# Fitting a nanobody to a nucleotidyl transferase domain

The target is a bacterial protein containing a polymerase nucleotidyl transferase domain.

Target sequence: MKVNGTLAISDGALEAFCRKWKIQEFALFGSVLRDDFGPDSDVDVLVSFQPGAEWDLFDVVDMQNELATVFGRKVDLFDRGAVEQSRNPFRRRGILRNARVVYARG

Starting nanobody: QVQLVESGGGLVQPGGSLRLSCAASRSLASIDVVGWYRQAPGKERESVASHTIGRSIRYADSVKGRFTISRDNAKNTVYLQMNSLKPEDTAVYYCTTLIFGSLKISWGQGTQVTVSS

The target site combines hydrophobic helix residues (Leu57, Phe58, Val60, Val61), strand residues (Phe49, Leu77, Phe78, Asp79) and an acidic loop (Glu54, Trp55, Asp56). Numbering runs sequentially along each chain rather than following an antibody scheme. All structures and effects described here are unverified predictions from a structural model.

Each variant edits the incumbent, the best nanobody so far. Edited residues belong to the binder, and the residues they contact belong to the target.

## 1. G101Y and I105V

In CDR3, Gly101 makes a backbone hydrogen bond with target Asp79, and Ile105 contacts Leu57, Val60, Val61 and Gln64. What follows from enlarging one and trimming the other?

Prediction: The pair is predicted to be neutral, so the starting design stays. Tyr101 only grazes Ala82, while Val105 loses Gln64 but keeps the hydrophobic contacts, which may matter more.

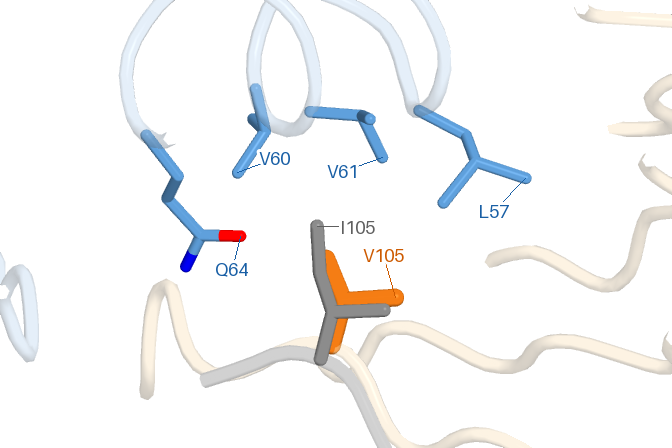
I105V, with the old side chain gray, the new one orange, and target Leu57, Val60, Val61 and Gln64 blue. Here and below, any dashes link polar atoms that lie close in one sampled model; a bond that most other predictions lack is treated as absent in the text.

## 2. S102F and L103I

Ser102 rests on target Phe78. Leu103 contacts Phe49, Val60, Leu77 and Asp79, and its backbone hydrogen-bonds to Gln64. How do a ring and a leucine isomer fare?

Prediction: This is a poorer predicted binder, with no reliable placement. Isoleucine's branching near the backbone or phenylalanine's bulk could be responsible.

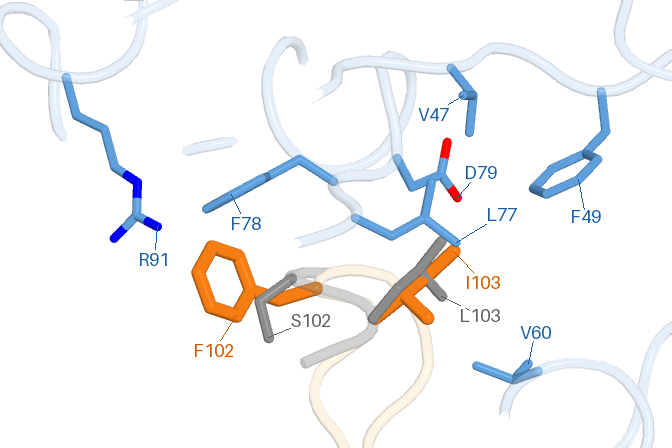
L103I and S102F near target Phe49, Val60, Leu77 and Phe78.

## 3. R58H and F100Y

Arg58 in CDR2 lies against target Phe58 and forms a salt bridge with Asp56, while Phe100 in CDR3 brushes Trp55 and Asp79. Can histidine and tyrosine stand in?

Prediction: The predicted loss is large, and the binding geometry is uncertain. Histidine, shorter and mostly uncharged, probably cannot maintain the salt bridge, though Tyr100 may contribute.

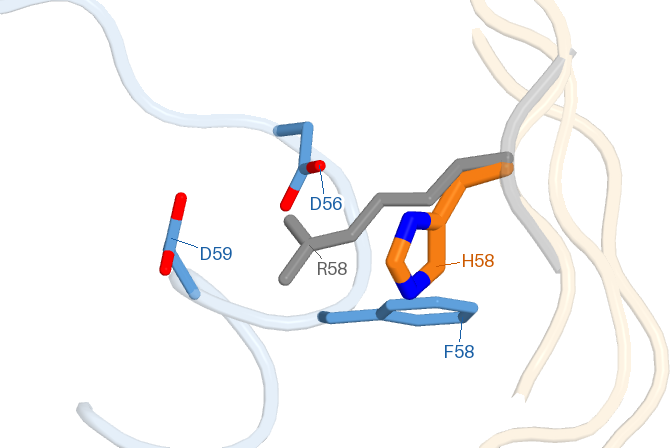
R58H overlaid on the incumbent's pose, with target Asp56, Phe58 and Asp59.

## 4. G101F and L103M

Gly101 offers target Asp79 only its backbone, and Leu103 sits among Phe49, Val60 and Leu77. What do phenylalanine and methionine change?

Prediction: Expected affinity is about the same, and neither edit is kept. Phe101 reaches Ala82, Val83, Ser86 and Arg91, perhaps offsetting the lost backbone bond. Flexible Met103 preserves leucine's hydrophobic contacts.

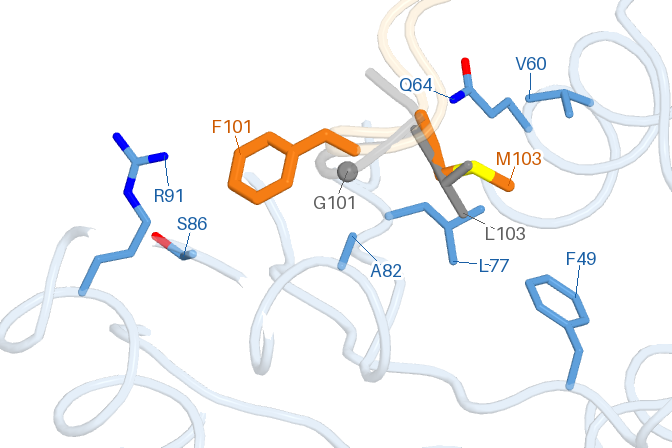
L103M and G101F with target Phe49, Val60, Leu77, Ala82 and Arg91.

## 5. V34I and G101F

Val34 in CDR1 scarcely reaches target Leu57. What if it grows while Gly101, bonded to Asp79, again becomes phenylalanine?

Prediction: No real change in binding is predicted, and the incumbent stands. Ile34 remains peripheral, Phe101 meets Gly81, Ala82 and Gln85, and binder Leu103 loses Val60. The ring seems to trade one interaction for another.

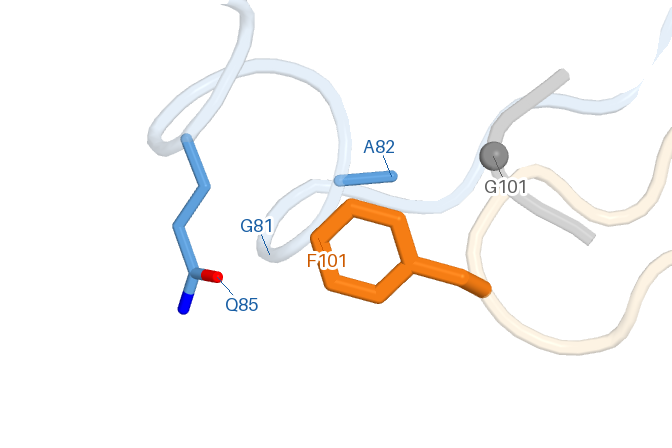
G101F beside target Gly81, Ala82 and Gln85.

## 6. S102N and L103Y

Ser102 touches target Phe78, and Leu103 spans helical Val60 and the strands. Is there room for an amide and an aromatic ring?

Prediction: The edits are predicted to be neutral and are not retained. Asn102 still touches Phe78. Tyr103 keeps leucine's partners, adds Phe78 and hydrogen-bonds to Asp79, which may merely repay the cost of removing water from polar groups.

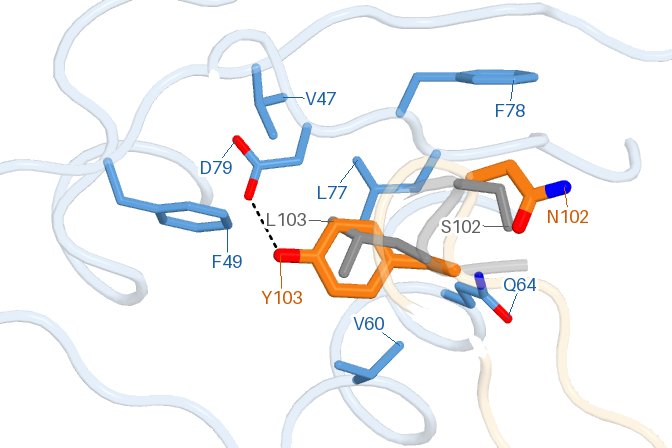
L103Y and S102N with target Phe49, Leu77, Phe78 and Asp79.

## 7. V33S and S56P

Val33 in CDR1 presses against target Leu57, whereas Ser56 in CDR2 has no lasting partner. What do a small polar residue and a proline do?

Prediction: The variant is predicted to bind more tightly and becomes the incumbent. Ser33 only skims Leu57, Pro56 has no steady contact, and binder Ser50 and Leu103 lose Leu57 and Val60, respectively. These contacts do not explain the gain; reduced crowding or a stiffer CDR2 might.

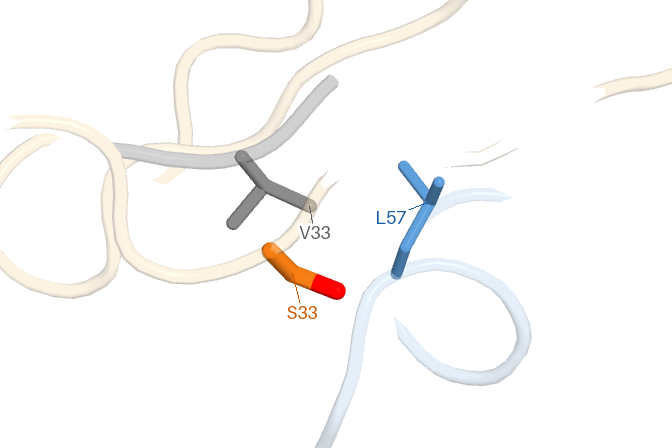
V33S next to target Leu57.

## 8. G35T and R58M

Gly35 in CDR1 lies just within reach of target Leu57, and Arg58 engages Asp56 and Phe58. What comes of adding a side chain and removing a charge?

Prediction: Affinity is expected to fall sharply, and no dependable complex emerges. Methionine cannot form the salt bridge, and threonine may crowd Leu57.

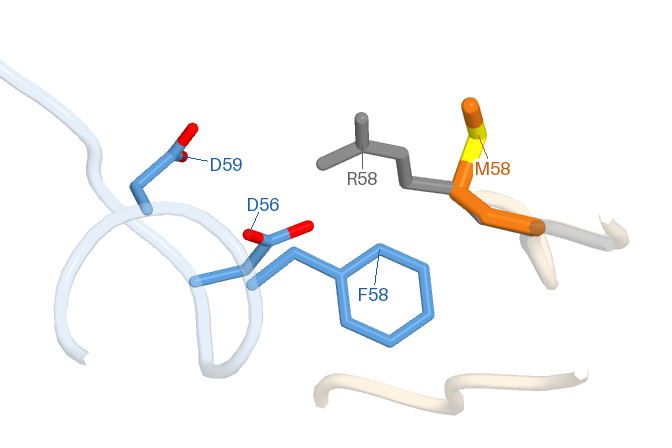
R58M overlaid on the incumbent's pose, near target Asp56, Phe58 and Asp59.

## 9. G35R and L103M

Gly35 borders target Leu57, while Leu103 now contacts Phe49, Leu77 and Asp79. How do arginine and methionine compare?

Prediction: This is a far poorer predicted binder, and its contacts are unresolved. Since Met103 is tolerated in variant 4, the likelier cause is a long, charged Arg35 beside hydrophobic Leu57.

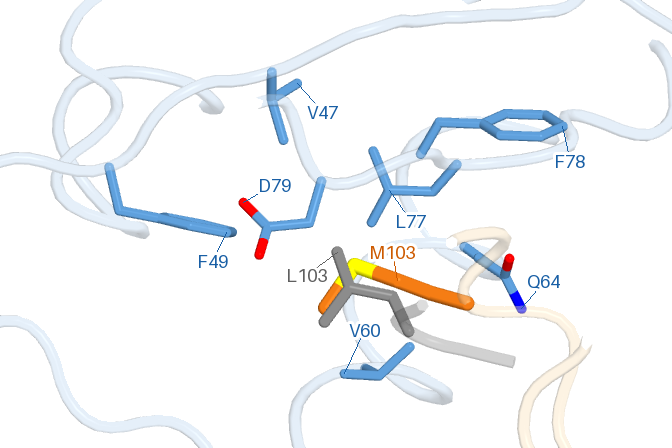
L103M among target Phe49, Val60, Leu77 and Asp79.

## 10. S33I and L98M

Ser33 skims target Leu57, and Leu98 in CDR3 contacts Asp56, Leu57 and Val60. What do longer hydrophobic side chains bring?

Prediction: The variant is predicted to bind more weakly. Ile33 and binder Ser50 gain contact with Leu57, and binder Leu103 regains Val60, while Met98 loses Asp56. Extra contact need not mean a better fit, and space around Leu57 may be limited.

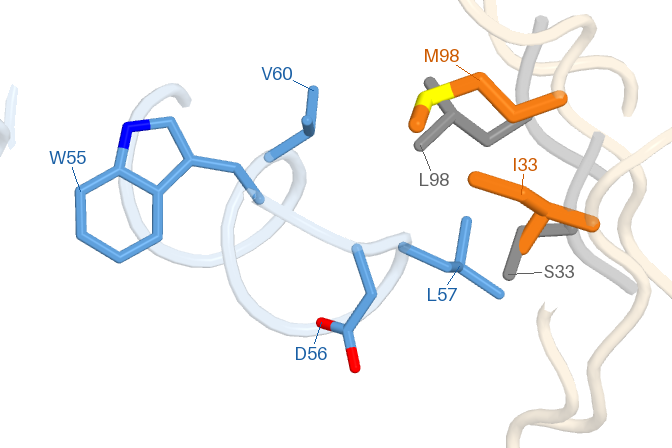
L98M and S33I with target Trp55, Asp56, Leu57 and Val60.

## 11. T96K and T97N

At the base of CDR3, Thr96 leans on target Leu57 and Thr97 grazes it. How do lysine and asparagine suit this spot?

Prediction: They are predicted to be strongly deleterious, leaving the nanobody's position unclear. Burying lysine's charge against a leucine is a plausible cause, though Asn97 could also disturb the loop.

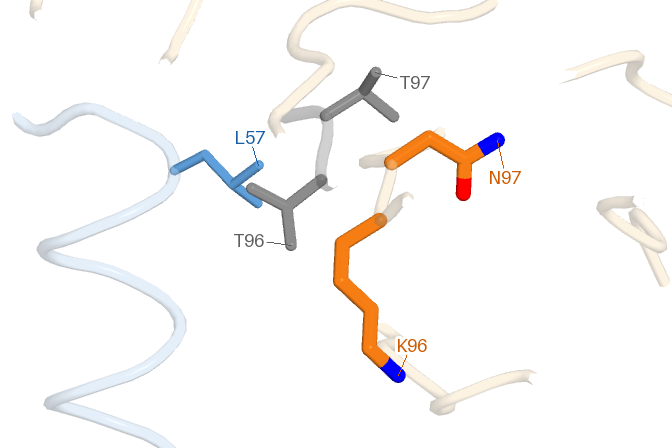
T96K and T97N beside target Leu57.

## 12. S33V and L98F

Ser33 lightly touches target Leu57, and Leu98 meets Asp56, Leu57 and Val60. What if valine returns alongside a phenylalanine?

Prediction: A large predicted loss follows. Both new residues contact Leu57 and Phe98 keeps Val60, but Asp56 loses its packing with binder positions 58 and 98. The added bulk may shift the target's acidic loop away.

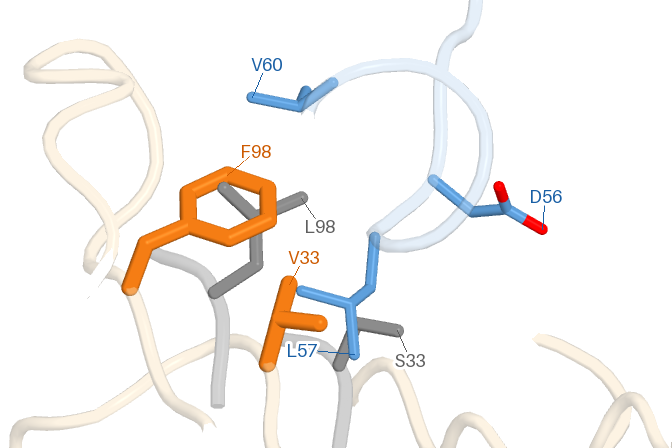
L98F and S33V against target Asp56, Leu57 and Val60.

## 13. L98A and G101Y

Leu98 covers target Asp56, Leu57 and Val60, while Gly101 now only brushes Asp79 and Ala82. What happens when bulk moves from one position to the other?

Prediction: The pair is expected to enhance affinity and is carried forward. Tyr101 lies against Phe78, Ala82, Val83 and Arg91, hydrogen-bonding to Arg91 and, backbone to backbone, to Asp79. Ala98 makes little contact, but binder Ser33 packs against Leu57, Ser50 bonds to that leucine's backbone, and Thr52 meets Asp56.

Alanine may let the helix settle closer. Tyr101 brings no predicted gain in variant 1, so any benefit from it probably depends on its surroundings.

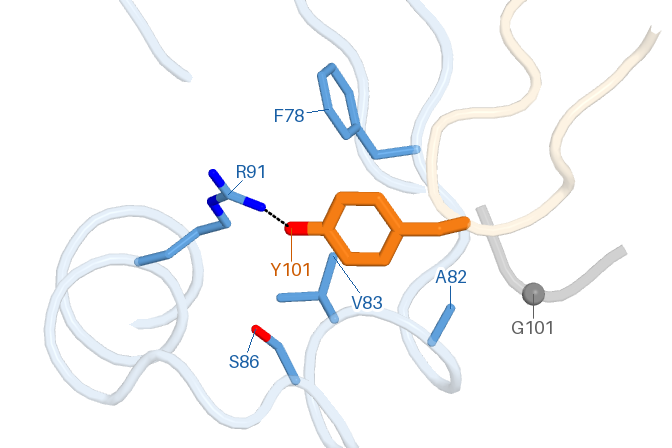
G101Y with target Phe78, Ala82, Val83, Ser86 and Arg91.

## 14. S50T and L103R

Ser50 in CDR2 bonds to the backbone of target Leu57 and touches Phe58; Leu103 contacts Val60 and Leu77. What do an extra methyl and a positive charge do?

Prediction: Much weaker binding is predicted, with no trustworthy arrangement. Arginine probably suits leucine's oily surroundings badly, and threonine may hinder the hydrogen bond.

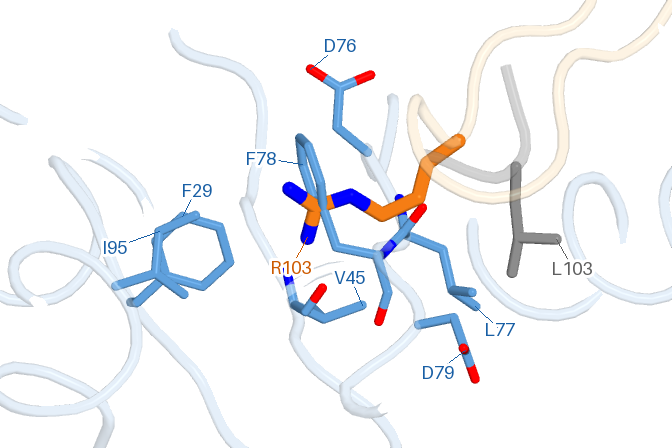
L103R overlaid on the incumbent's pose, with target Asp76, Leu77, Phe78 and Asp79.

## 15. S33V and Y101G

Ser33 now sits against target Leu57, and Tyr101 engages Phe78, Asp79, Ala82, Val83 and Arg91. What if both revert to their starting residues?

Prediction: The reversions are expected to reduce affinity greatly, and the interface cannot be placed with confidence. Ala98 is still present, so it apparently needs Ser33, Tyr101 or both.

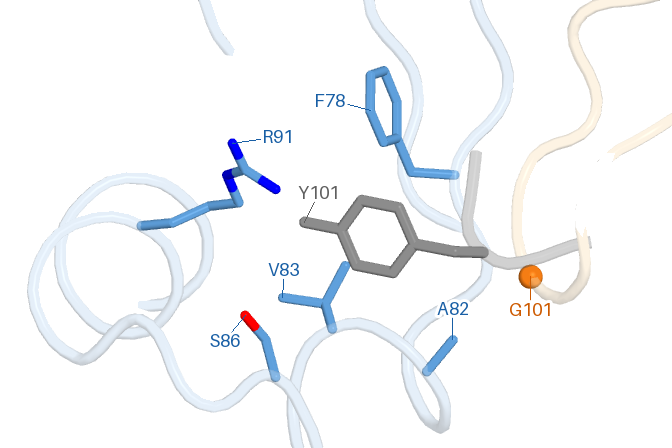
Y101G overlaid on the incumbent's pose, near target Phe78, Ala82, Val83 and Arg91.

## 16. F100L and S102T

Phe100 now contacts target Trp55, Asp56 and Val60, and Ser102 rests on Phe78. How do leucine and threonine perform?

Prediction: The edits are predicted to be beneficial and join the incumbent. Leu100 keeps Trp55 and Asp56, while Thr102 makes only glancing contacts. Binder Tyr101 exchanges its Asp79 bond for one to the Gly81 backbone and gains Gln85, but binder Ser50 and Thr52 lose their bonds to Leu57. CDR3 may sit more comfortably, though neither edit can be credited alone.

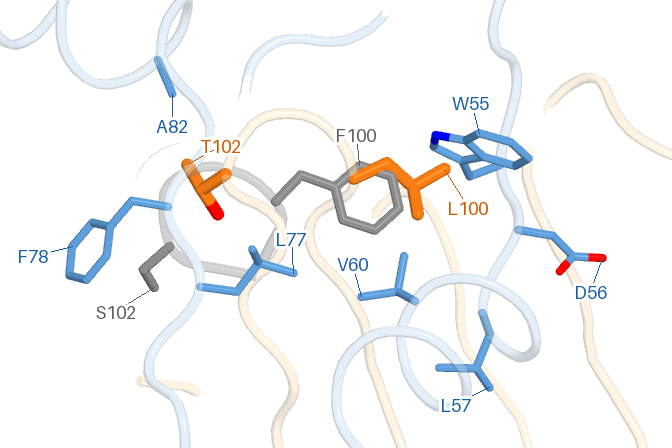
F100L and S102T with target Trp55, Asp56, Val60 and Phe78.

## 17. S33N and L100M

Ser33 touches target Leu57 and now hydrogen-bonds to its backbone, while Leu100 lies on Trp55 and Asp56. What does lengthening both do?

Prediction: The result is a predicted loss. Asn33 preserves serine's interactions, but Met100 finds no stable partner, and binder Tyr101 swaps its Gly81 bond back to Asp79. Losing contact with Trp55 may be part of the cost.

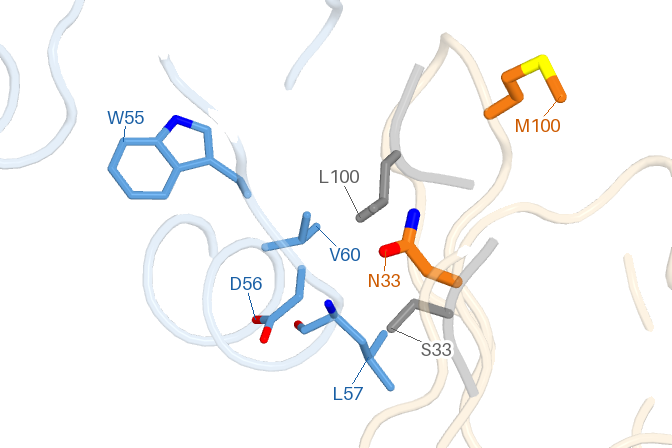
S33N and L100M near target Trp55, Asp56, Leu57 and Val60.

## 18. T96L and L103I

Thr96 abuts target Leu57, and Leu103 contacts Phe49, Val60, Leu77 and Asp79. How does the site respond to different aliphatic shapes?

Prediction: The variant is predicted to bind far more weakly. Leu96 still touches Leu57, but binder Ser33 loses its hydrogen bond there and Tyr37 its packing, suggesting crowding. Ile103 gains a backbone bond to Gln64 but gives up Phe49 and Asp79, so its shape may also fit poorly.

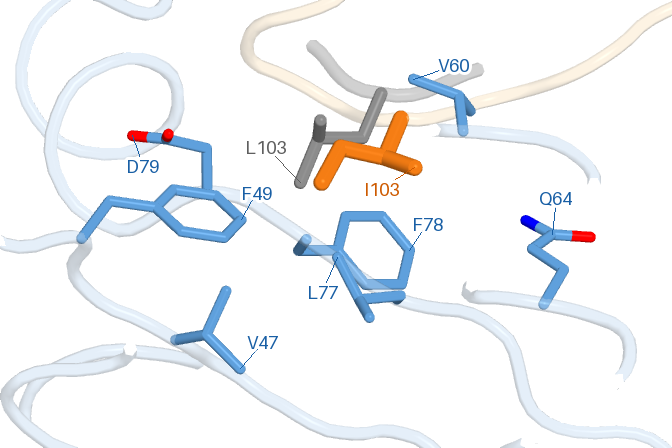
L103I among target Phe49, Val60, Gln64, Leu77 and Asp79.

## 19. Y101V and T102M

Tyr101 covers target Gly81, Ala82 and Gln85 and bonds to the Gly81 backbone. Thr102 skims Leu77, Phe78, Asp79 and Ala82. Can valine and methionine take their places?

Prediction: This is a poorer predicted binder. Both new residues make only faint contact, and binder Lys104 loses its hydrogen bond to the backbone of target Leu77. Valine probably lacks the reach to cover the helix as tyrosine does.

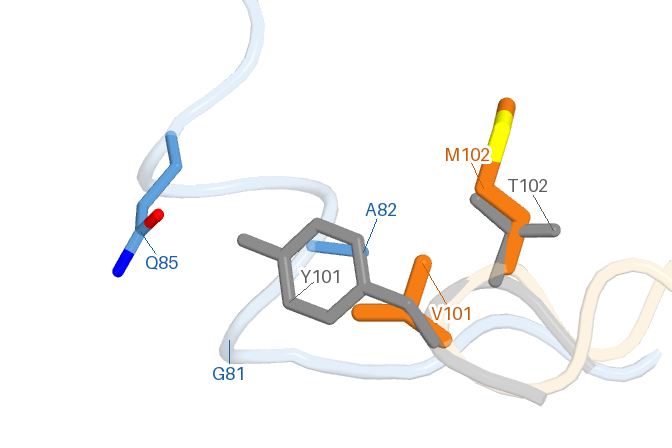
Y101V and T102M with target Gly81, Ala82 and Gln85.

## What the target wants from a binder

The best design is variant 16, carrying V33S, S56P, L98A, F100L, G101Y and S102T. It is a far better predicted binder than the start, with a confidently modelled interface.

Final nanobody: QVQLVESGGGLVQPGGSLRLSCAASRSLASIDSVGWYRQAPGKERESVASHTIGRPIRYADSVKGRFTISRDNAKNTVYLQMNSLKPEDTAVYYCTTAILYTLKISWGQGTQVTVSS

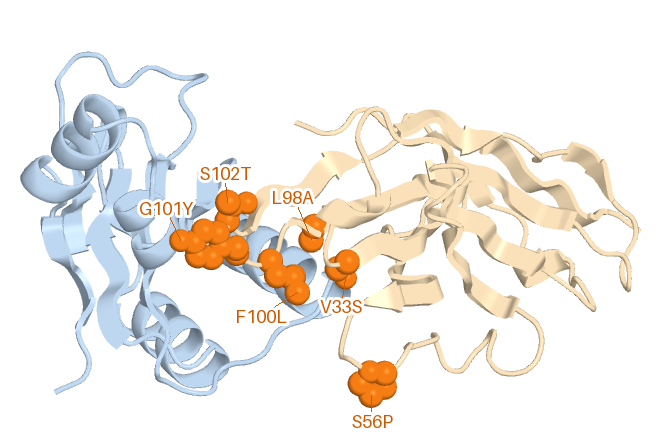
The final complex, with the target pale blue, the binder pale orange, and side chains that differ from the start as orange spheres.

The predictions favor room around target Leu57, provided by small, uncharged binder residues: Ser33, Gly35, Thr96 and Ala98. Nearby, binder Tyr37, Ile105 and Trp107 cover the hydrophobic helix. Positive charge suits the acidic edges, where binder Arg55 pairs with target Glu54, Arg58 with Asp56 and Asp59, and Lys104 with Asp76.

In CDR3, they favor Leu100 against target Trp55, Tyr101 against the helix at Gly81 when accompanied by Ala98, and Leu103 among Phe49, Val60 and Leu77, where methionine and tyrosine also appear tolerable.

They argue against replacing binder Arg58, adding bulk or charge around target Leu57, and putting isoleucine or arginine at binder position 103. Because every variant carries paired edits, these preferences for individual positions remain inferences.